Engineer: The target is a PadR family transcriptional regulator from Nonomuraea.

Target sequence: MARGNQALSRFTDVALLVLISLAEGQKHGYRMIGDIEEFSGTSLEPGTLYGALMRLEEDGLIEAVQSVERHSPYRITETGRDALREQLGMLRRIEQAGVSRVV

Starting antibody Fv, numbered sequentially along each chain: VH: QVQLVESGGGVVQPGRSLRLSCAASGFTLSDYTMHWVRQTTGKGLEWVAIIFRQSRNKYYADSVKGRLTISRDNSKNTLYLQMNSLRVEDTALYYCARQARGNGRWVDALEIWGQGTMVTVSS VL: DIQMTQSPSTLSASVGDRVTITCRASQSIDDDLAWYQQKPGKAPNLLIYKTSTLSSGVPSRFSGSGSGTEFTLTISSLQPDDFATYYCQQGVSELTFGQGTRVEIK

This is the structural model for those sequences.
Amino acid sequence: MARGNQALSRFTDVALLVLISLAEGQKHGYRMIGDIEEFSGTSLEPGTLYGALMRLEEDGLIEAVQSVERHSPYRITETGRDALREQLGMLRRIEQAGVSRVV
Amino acid sequence: QVQLVESGGGVVQPGRSLRLSCAASGFTLSDYTMHWVRQTTGKGLEWVAIIFRQSRNKYYADSVKGRLTISRDNSKNTLYLQMNSLRVEDTALYYCARQARGNGRWVDALEIWGQGTMVTVSS
Amino acid sequence: DIQMTQSPSTLSASVGDRVTITCRASQSIDDDLAWYQQKPGKAPNLLIYKTSTLSSGVPSRFSGSGSGTEFTLTISSLQPDDFATYYCQQGVSELTFGQGTRVEIK
């Protein structure tokens, strides 16, 4: 139970996790859930995933690969890769500051 | 030794039901994402269903949605496929399969297969 | 569905031959392709995943290459144990398999 970092994880965890998963390659919804469980241990509900996908697509960070199919795969855009790199850089700086101060 | 053994296949009439079992040994079933895949001479290998290791998430091929149900009983280390409203086109050799794990990555590969159990649907 | 088409359907070869099997996807699948070997009366056996990564215990004479829509499985020097049917499989979406390529003795 990680009560101390709840606020930090709430808004960016799902979007960040989706971007990490799609950075490896295009995939559709249930594969994203599976991949996120494997690398993060986080189990996502489908509704939570679809909400994140809608927002990420609206912001131009991901796109559907094939628009005519109900279960199209998604891929990360170049804007999405840039956003992902920025967030990972910020998390690295936060982790470094945290590790050096927790004794 | 890691092993999967299917059972419960047979000859049934259209519209009837069967339950297939897949007994796992040498590993804990709930640590792995599991699949059912079926095989015929005409259609070859056809994915049927998946059940995730951690979540209750289950997904099905369109051809079987609403009729087939994947489940598992962790206390018996056994995977199941409940098959209702069977059709002639469901005739196939049914395999259960264990999905590979990629050390923190989702791997779209089926590393361990059972021997299969034959389901024949005919009038 | 993403359709996977293999060629050839049947291939005759001799021990020692270099064998190449092709798999084509109906749309890009990046590098998310696996290869399986199946002998009569047996279940499929995983050879390669993610295009080129050998599964544990698979001999180094097997190799995979490709990306996007075109992929190959190569057996550098065919051995008696390699006469079998080979299937490709994509994992970008709902898993789909090629129709198979049977490698038989010439």
């Amino acid at each position: 139970m990680a009560r101390g970092n709840q606020a930090l994880s709430r808004f960016t965890d799902v979007a960040l996790l989706v971007l990490i998963s799609l950075a490896e390659g295009q995939k559709h919804g249930y594969r994203m859930i599976g991949d996120i469980e494997e690398f993060s241990g986080t189990s996502l509900e489908p509704g939570t995933l679809y909400g994140a996908l809608m927002r990420l697509e609206e912001d131009g960070l991901i796109e559907a690969v094939q628009s005519v199919e109900r279960h199209s795969p998604y891929r990360i855009t170049e804007t999405g890769r840039d956003a992902l790199r920025e967030q990972l850089g910020m998390l690295r700086r936060i982790e470094q500051a945290g590790v050096s101060r927790v004794v | 030794q890691v092993q999967l053994v299917e059972s419960g296949g047979g000859v049934v009439q259209p519209g009837r039901s069967l339950r297939l079992s897949c007994a796992a040994s040498g590993f804990t079933l709930s640590d792995y994402t599991m699949h059912w895949v079926r095989q015929t001479t005409g259609k070859g290998l056809e994915w049927v269903a998946i059940i995730f290791r951690q979540s209750r998430n289950k997904y099905y091929a369109d051809s079987v949605k609403g009729r087939l149900t994947i489940s598992r009983d962790n206390s018996k280390n056994t995977l199941y496929l409940q098959m209702n409203s069977l059709r002639v086109e469901d005739t196939a050799l049914y395999y259960c399969a264990r999905q590979a794990r990629g050390n923190g990555r989702w791997v779209d590969a089926l590393e361990i297969w059972g021997q299969g159990t034959m389901v024949t649907v005919s009038s | 569905d993403i359709q996977m088409t293999q060629s050839p359907s049947t291939l005759s070869a001799s021990v020692g031959d270099r064998v190449t099997i092709t798999c084509r996807a109906s749309q890009s699948i990046d590098d998310d392709l696996a290869w399986y070997q199946q002998k009569p009366g047996k279940a499929p056996n995983l050879l390669i995943y993610k295009t080129s990564t050998l599964s544990s215990g698979v001999p180094s004479r097997f190799s995979g290459s490709g990306s996007g829509t075109e992929f190959t499985l190569t057996i550098s020097s065919l051995q008696p144990d390699d006469f079998a049917t080979y299937y490709c499989q994509q994992g970008v979406s709902e898993l789909t398999f090629g129709q198979g390529t049977r490698v038989e003795i010439k």

Analyst: The structures here are computed rather than measured, so every effect on binding is a prediction.

Engineer: What happens with heavy-chain Asp108 to Tyr, in CDR-H3?

Analyst: Predicted affinity decreases sharply. Asp108 lies against target Arg31 and forms a salt bridge with it, whereas the Tyr variant has no reliable modelled placement. A bulky, neutral ring cannot replace that charge pairing, which may explain the loss. The starting design remains the template.

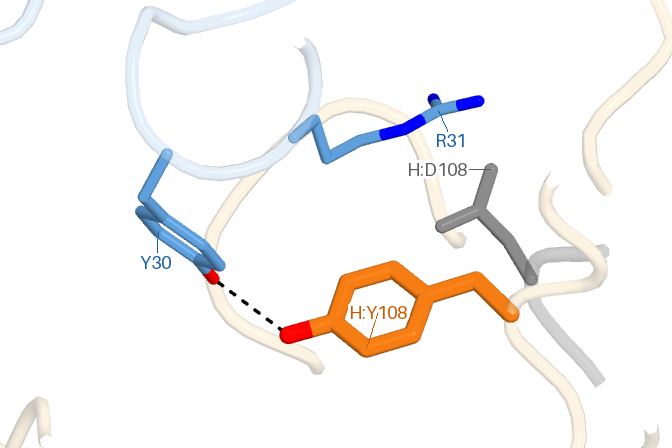
Heavy-chain Asp108 to Tyr near target Tyr30 and Arg31, with the old side chain gray, the new one orange and target residues blue. In every panel, a dashed line is a polar contact in that particular model; the text goes by what most predictions agree on, which may be fewer bonds.

Engineer: And light-chain Gly91 to Ser, in CDR-L3?

Analyst: Predicted binding is improved, and this becomes the template. Both residues hydrogen-bond to target Arg31 through their backbone, while heavy-chain Trp47 now rests against target Tyr30. Ser is less flexible than Gly and may steady the loop, though its own contacts don't explain the gain.

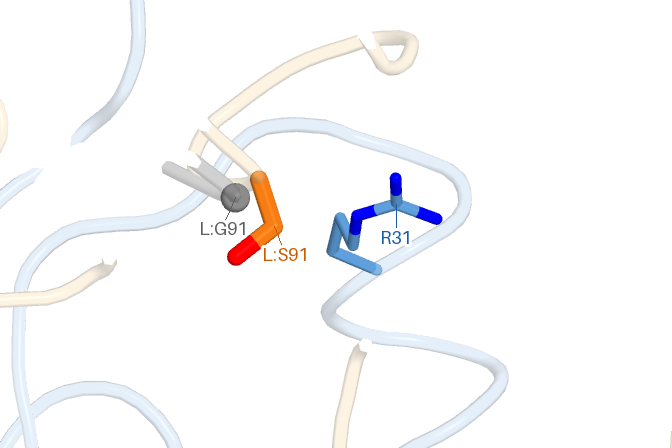
Light-chain Gly91 to Ser beside target Arg31.

Engineer: What about heavy-chain Arg53 to Lys, in CDR-H2?

Analyst: Predicted affinity is essentially unchanged, so the template stays. Lys keeps the salt bridge to target Glu38, suggesting that either positive side chain serves. Light-chain Gln27 also reaches target Ser67, with no evident benefit.

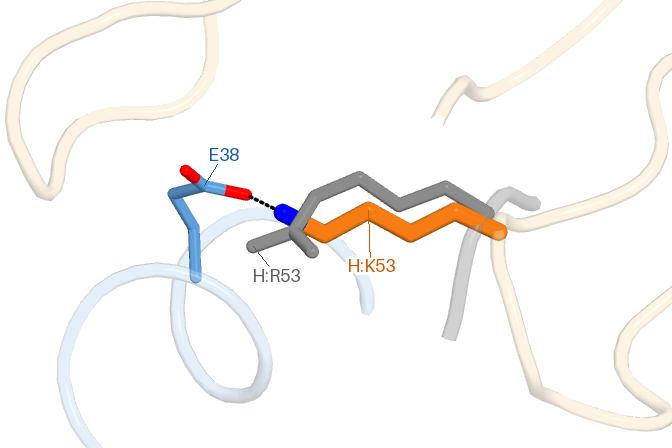
Heavy-chain Arg53 to Lys beside target Glu38.

Engineer: Suppose heavy-chain Ser55 to Gly, in CDR-H2, comes with heavy-chain Trp106 to His, in CDR-H3.

Analyst: That variant comes out behind in the prediction and is dropped. Gly loses Ser55's hydrogen bond to target Glu37. Trp106 spreads across target Tyr30, Arg31, Gly34, Asp35 and Glu38, with a backbone hydrogen bond to Asp35, but the smaller His only leans on Asp35. Either loss could be responsible.

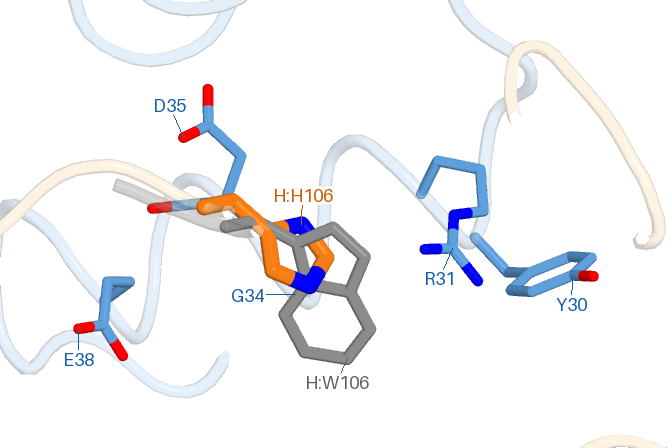
Heavy-chain Trp106 to His with target Tyr30, Arg31, Gly34, Asp35 and Glu38.

Engineer: How about heavy-chain Ser55 to Tyr with light-chain Glu94 to Tyr, in CDR-L3?

Analyst: The pair is less likely to bind, by the model, so the template holds. Glu94 only grazes target Tyr30, while Tyr94 settles against both His28 and Tyr30. However, Tyr55 makes no lasting contact, and heavy-chain Phe52 also leaves target Glu37. Those losses may outweigh the added packing, but the swaps can't be judged separately.

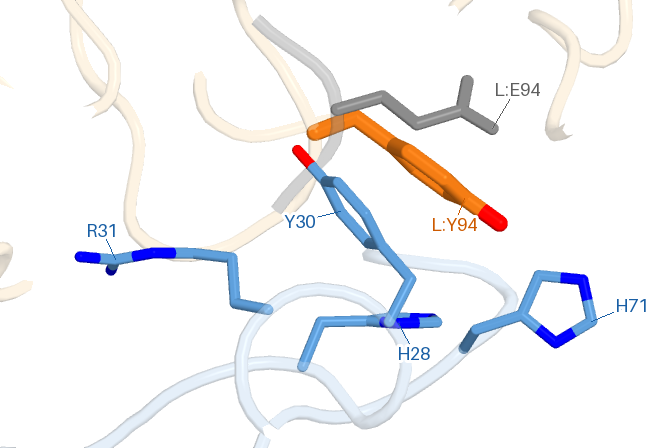
Light-chain Glu94 to Tyr with target His28, Tyr30, Arg31 and His71.

Engineer: What comes of heavy-chain Arg101 to Thr, in CDR-H3, plus light-chain Ser28 to Arg, in CDR-L1?

Analyst: The prediction is about level, and neither swap is kept. Thr gives up Arg101's salt bridge to target Glu38, while Arg28 retains Ser28's backbone hydrogen bond to target Gln26. The bridge may be dispensable because heavy-chain Arg53 also pairs with Glu38, although the two swaps could be offsetting each other.

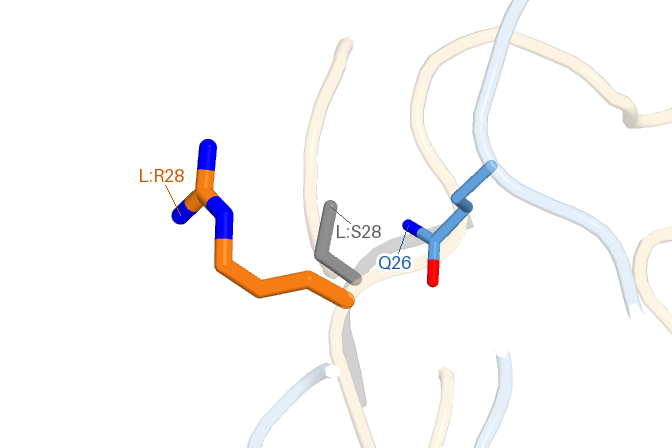
Light-chain Ser28 to Arg beside target Gln26.

Engineer: And heavy-chain Asp108 to Leu?

Analyst: Predicted binding is greatly reduced, and the swap is discarded. The model finds no dependable pose to replace the one in which Asp108 bridges to target Arg31. Leu is much nearer to Asp in size than Tyr is, so the missing negative charge looks like the shared problem.

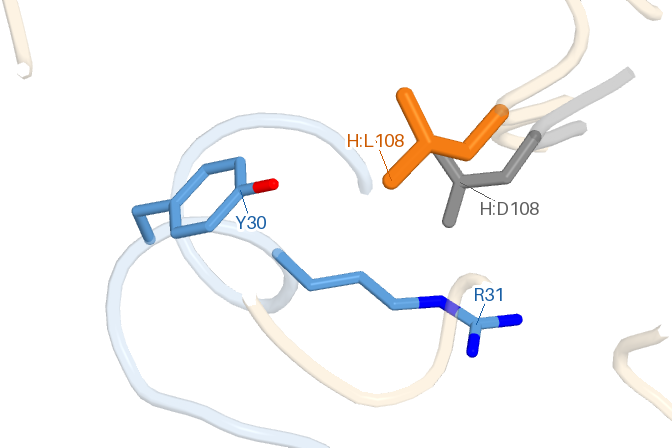
Heavy-chain Asp108 to Leu near target Tyr30 and Arg31.

Engineer: What does heavy-chain Phe52 to Leu do in CDR-H2?

Analyst: It leaves predicted affinity about where it is, and the template keeps Phe. The ring covers target Tyr30, Ile33, Gly34 and Glu37, whereas Leu touches only Ile33, and heavy-chain Gln54 moves against Glu37. A smaller hydrophobic side chain seems sufficient, perhaps with that neighbour's help.

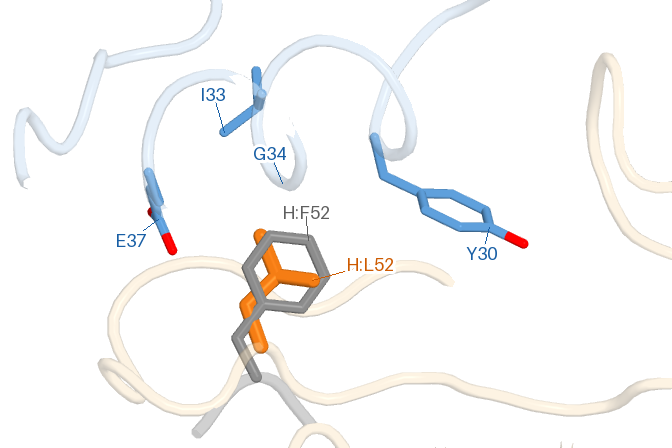
Heavy-chain Phe52 to Leu with target Tyr30, Ile33, Gly34 and Glu37.

Engineer: Take heavy-chain Phe52 to Lys together with light-chain Ser28 to Pro.

Analyst: This falls far behind in the prediction and is not carried forward. With no trustworthy pose, the reasons are inferences. Lys would put a charge against target Tyr30 and Ile33, where Phe packs. Pro restricts the backbone and lacks an amide hydrogen, which could disturb the bond to target Gln26. Either or both may be at fault.

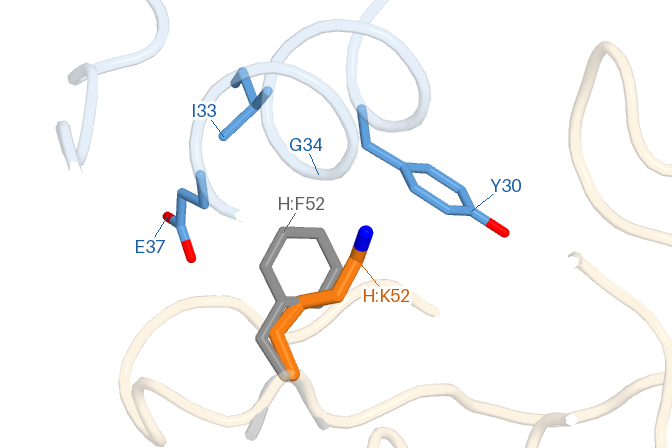
Heavy-chain Phe52 to Lys, laid onto the earlier design's pose, with target Tyr30, Ile33, Gly34 and Glu37.

Engineer: What about light-chain Ser28 to Thr alone?

Analyst: Predicted binding barely moves, so Ser stays. Thr makes the same backbone hydrogen bond to target Gln26, as Arg does. A contact made through the main chain plausibly tolerates various side chains, provided they preserve its geometry.

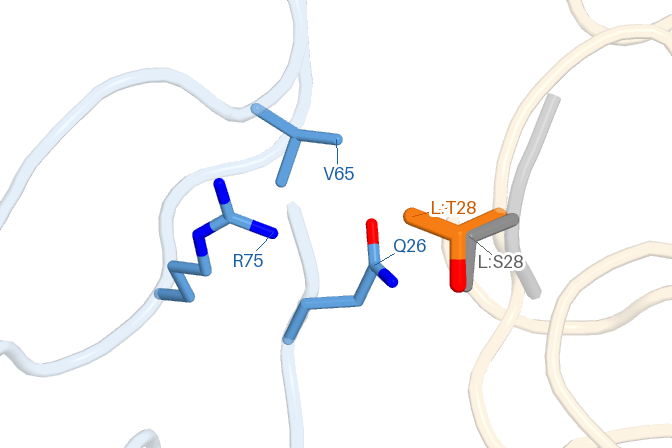
Light-chain Ser28 to Thr with target Gln26, Val65 and Arg75.

Engineer: How does heavy-chain Gln54 to Leu, in CDR-H2, fare with light-chain Val92 to Phe, in CDR-L3?

Analyst: Predicted affinity increases, and both swaps enter the template. Gln54 hardly reaches target Glu37 and Gly41, but Leu packs against both and hydrogen-bonds to Glu37 through its backbone. Nearby, heavy-chain Ser55 and Asn57 gain contacts with target Ser43 and Leu44, respectively.

Phe92 keeps Val's packing on target Gln26 and Pro73, and trades a backbone hydrogen bond with His28 for packing against it. Some heavy-chain packing on target Tyr30 and Arg31 is lost. Better nonpolar coverage at both sites may account for the gain, but neither swap can take the credit alone.

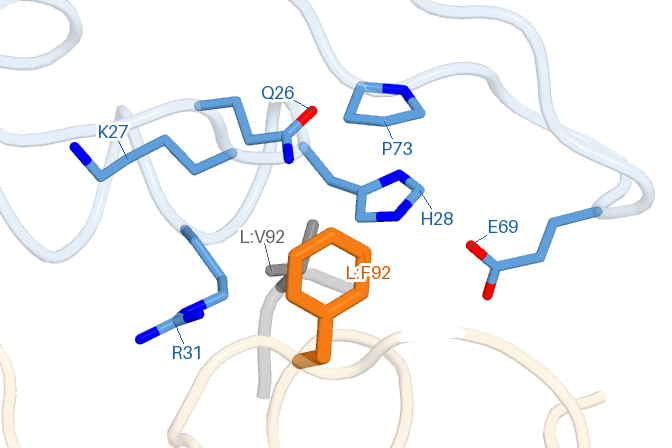
Light-chain Val92 to Phe with target Gln26, His28 and Pro73 among the surrounding residues.

Engineer: And heavy-chain Gly104 to Val, in CDR-H3?

Analyst: The model sees no real change in affinity, and the template keeps Gly. It only brushes target Asp35, Glu38 and Phe39, while Val packs against Phe39. The hydrophobic match is reasonable, but an added contact need not bring a predicted gain.

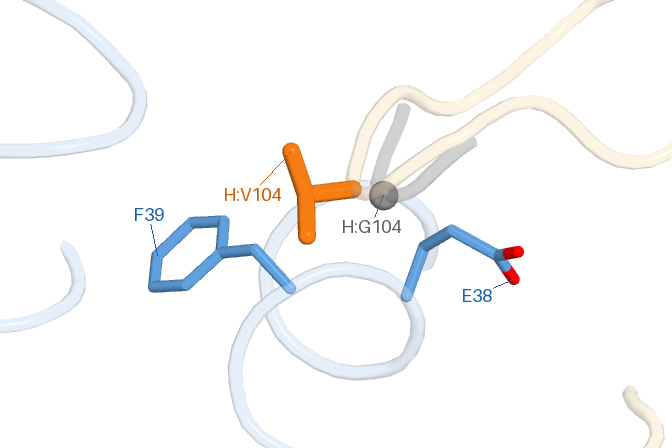
Heavy-chain Gly104 to Val beside target Glu38 and Phe39.

Engineer: What if heavy-chain Arg53 to Met is combined with heavy-chain Leu54 to Ser?

Analyst: Predicted binding is reduced, so both are set aside. Met loses the salt bridge to target Glu38 and contacts Glu37 instead. Ser replaces Leu's packing on target Glu37 and Gly41 with side-chain hydrogen bonds to Glu37 and Ser43, and heavy-chain Ser55 loses its hold on both of those residues. The new bonds apparently don't compensate, though the blame can't be divided.

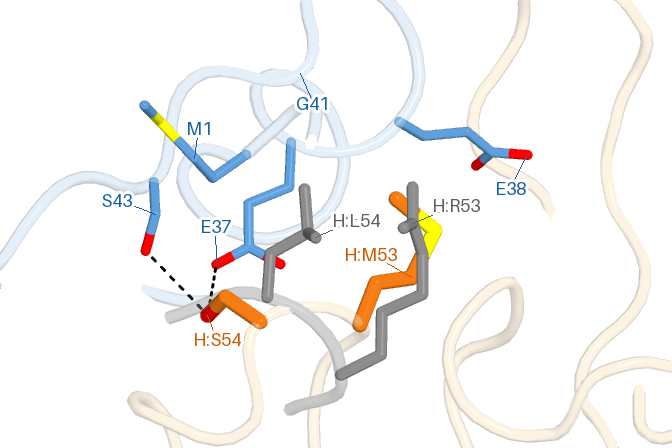
Heavy-chain Arg53 to Met and Leu54 to Ser with target Glu37, Glu38, Gly41 and Ser43.

Engineer: What happens with light-chain Glu94 to Leu?

Analyst: It is more likely to bind, by the model, and becomes the template. Where Glu just skims target Tyr30, Leu packs against it and adds a backbone hydrogen bond. A nonpolar side chain probably suits that aromatic surface better than a carboxylate. Tyr packs there too, but its pairing with a heavy-chain Ser55 swap obscures its own effect.

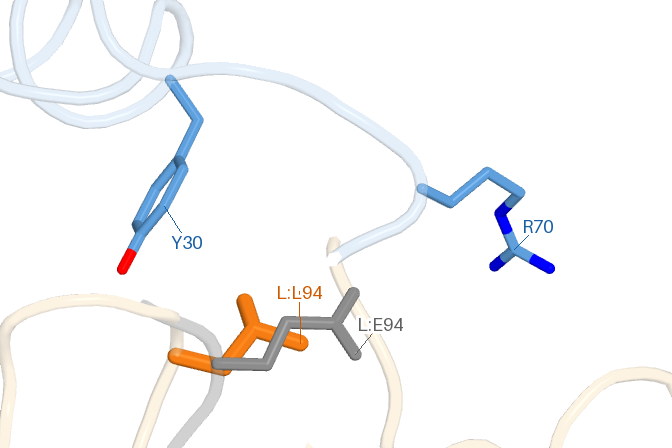
Light-chain Glu94 to Leu with target Tyr30 and Arg70.

Engineer: How about heavy-chain Ser55 to Asn with heavy-chain Arg101 to Asn?

Analyst: Predicted affinity decreases, and the template stands. Neither Asn holds a stable target contact. Ser55's hydrogen bonds to target Glu37 disappear, along with heavy-chain Leu54's, and so do Arg101's packing and salt bridge with target Glu38. Since an earlier variant tolerates losing Arg101, suspicion leans toward Ser55, without being conclusive.

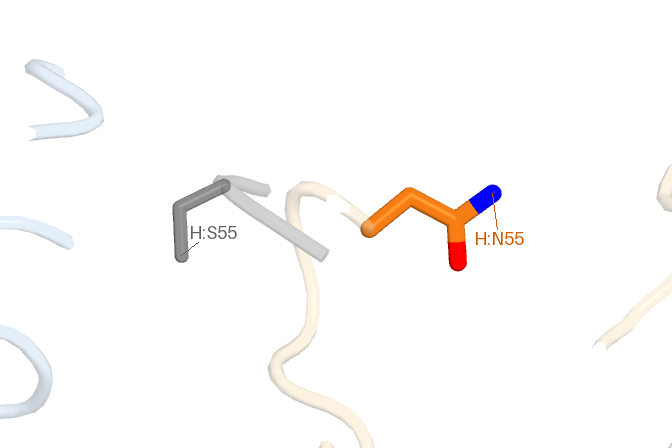
Heavy-chain Ser55 to Asn, with the old binder laid onto the new pose and no target residue close enough to be drawn.

Engineer: And heavy-chain Trp106 to Phe?

Analyst: It comes out roughly even in the prediction, so Trp stays. In this template Trp rests on target Gly34 and Asp35. Phe covers those plus Arg31 and Glu38, while heavy-chain Leu54 loses its backbone bond to target Glu37. Either hydrophobic ring seems able to lie across the helix, where Gly34's lack of a side chain leaves room.

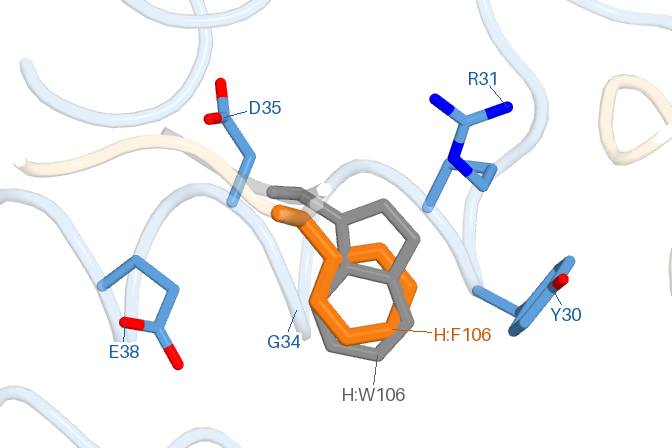
Heavy-chain Trp106 to Phe with target Tyr30, Arg31, Gly34, Asp35 and Glu38.

Engineer: Which design is best overall?

Analyst: The template carrying heavy-chain Gln54 to Leu and light-chain Gly91 to Ser, Val92 to Phe and Glu94 to Leu. It comes out far ahead of the start in the prediction, and its interface is confidently modelled.

Its sequence is: VH: QVQLVESGGGVVQPGRSLRLSCAASGFTLSDYTMHWVRQTTGKGLEWVAIIFRLSRNKYYADSVKGRLTISRDNSKNTLYLQMNSLRVEDTALYYCARQARGNGRWVDALEIWGQGTMVTVSS VL: DIQMTQSPSTLSASVGDRVTITCRASQSIDDDLAWYQQKPGKAPNLLIYKTSTLSSGVPSRFSGSGSGTEFTLTISSLQPDDFATYYCQQSFSLLTFGQGTRVEIK

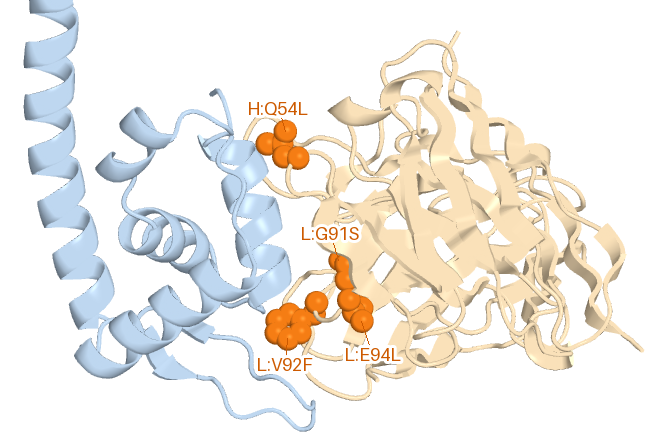
The whole final complex, with the target pale blue, the binder pale orange and side chains that differ from the start as orange spheres.

Engineer: So what does this target want from a binder?

Analyst: The predictions favor gripping the target helix that bears Tyr30, Arg31, Glu37 and Glu38. The clearest preference is for Asp at heavy-chain 108, opposite Arg31, which light-chain Asp32 also bridges in the best design. They favor keeping Arg or Lys at heavy-chain 53 for target Glu38, and probably the small, hydrogen-bonding Ser at heavy-chain 55 for target Glu37.

Around those polar contacts, they favor hydrophobic side chains: Phe or Leu at heavy-chain 52 over target Ile33, Trp or Phe at heavy-chain 106 over target Gly34, and Leu at light-chain 94 against target Tyr30. Heavy-chain Leu54 and light-chain Phe92 are favored as a pair, and Ser is preferred to Gly at light-chain 91.

Above all, the predictions argue against a bulky or hydrophobic replacement for heavy-chain Asp108. More tentatively, since these swaps come only in pairs, they discourage replacing heavy-chain Ser55, putting Lys at heavy-chain 52, Met at 53, Ser at 54 or His at 106, and putting Pro at light-chain 28.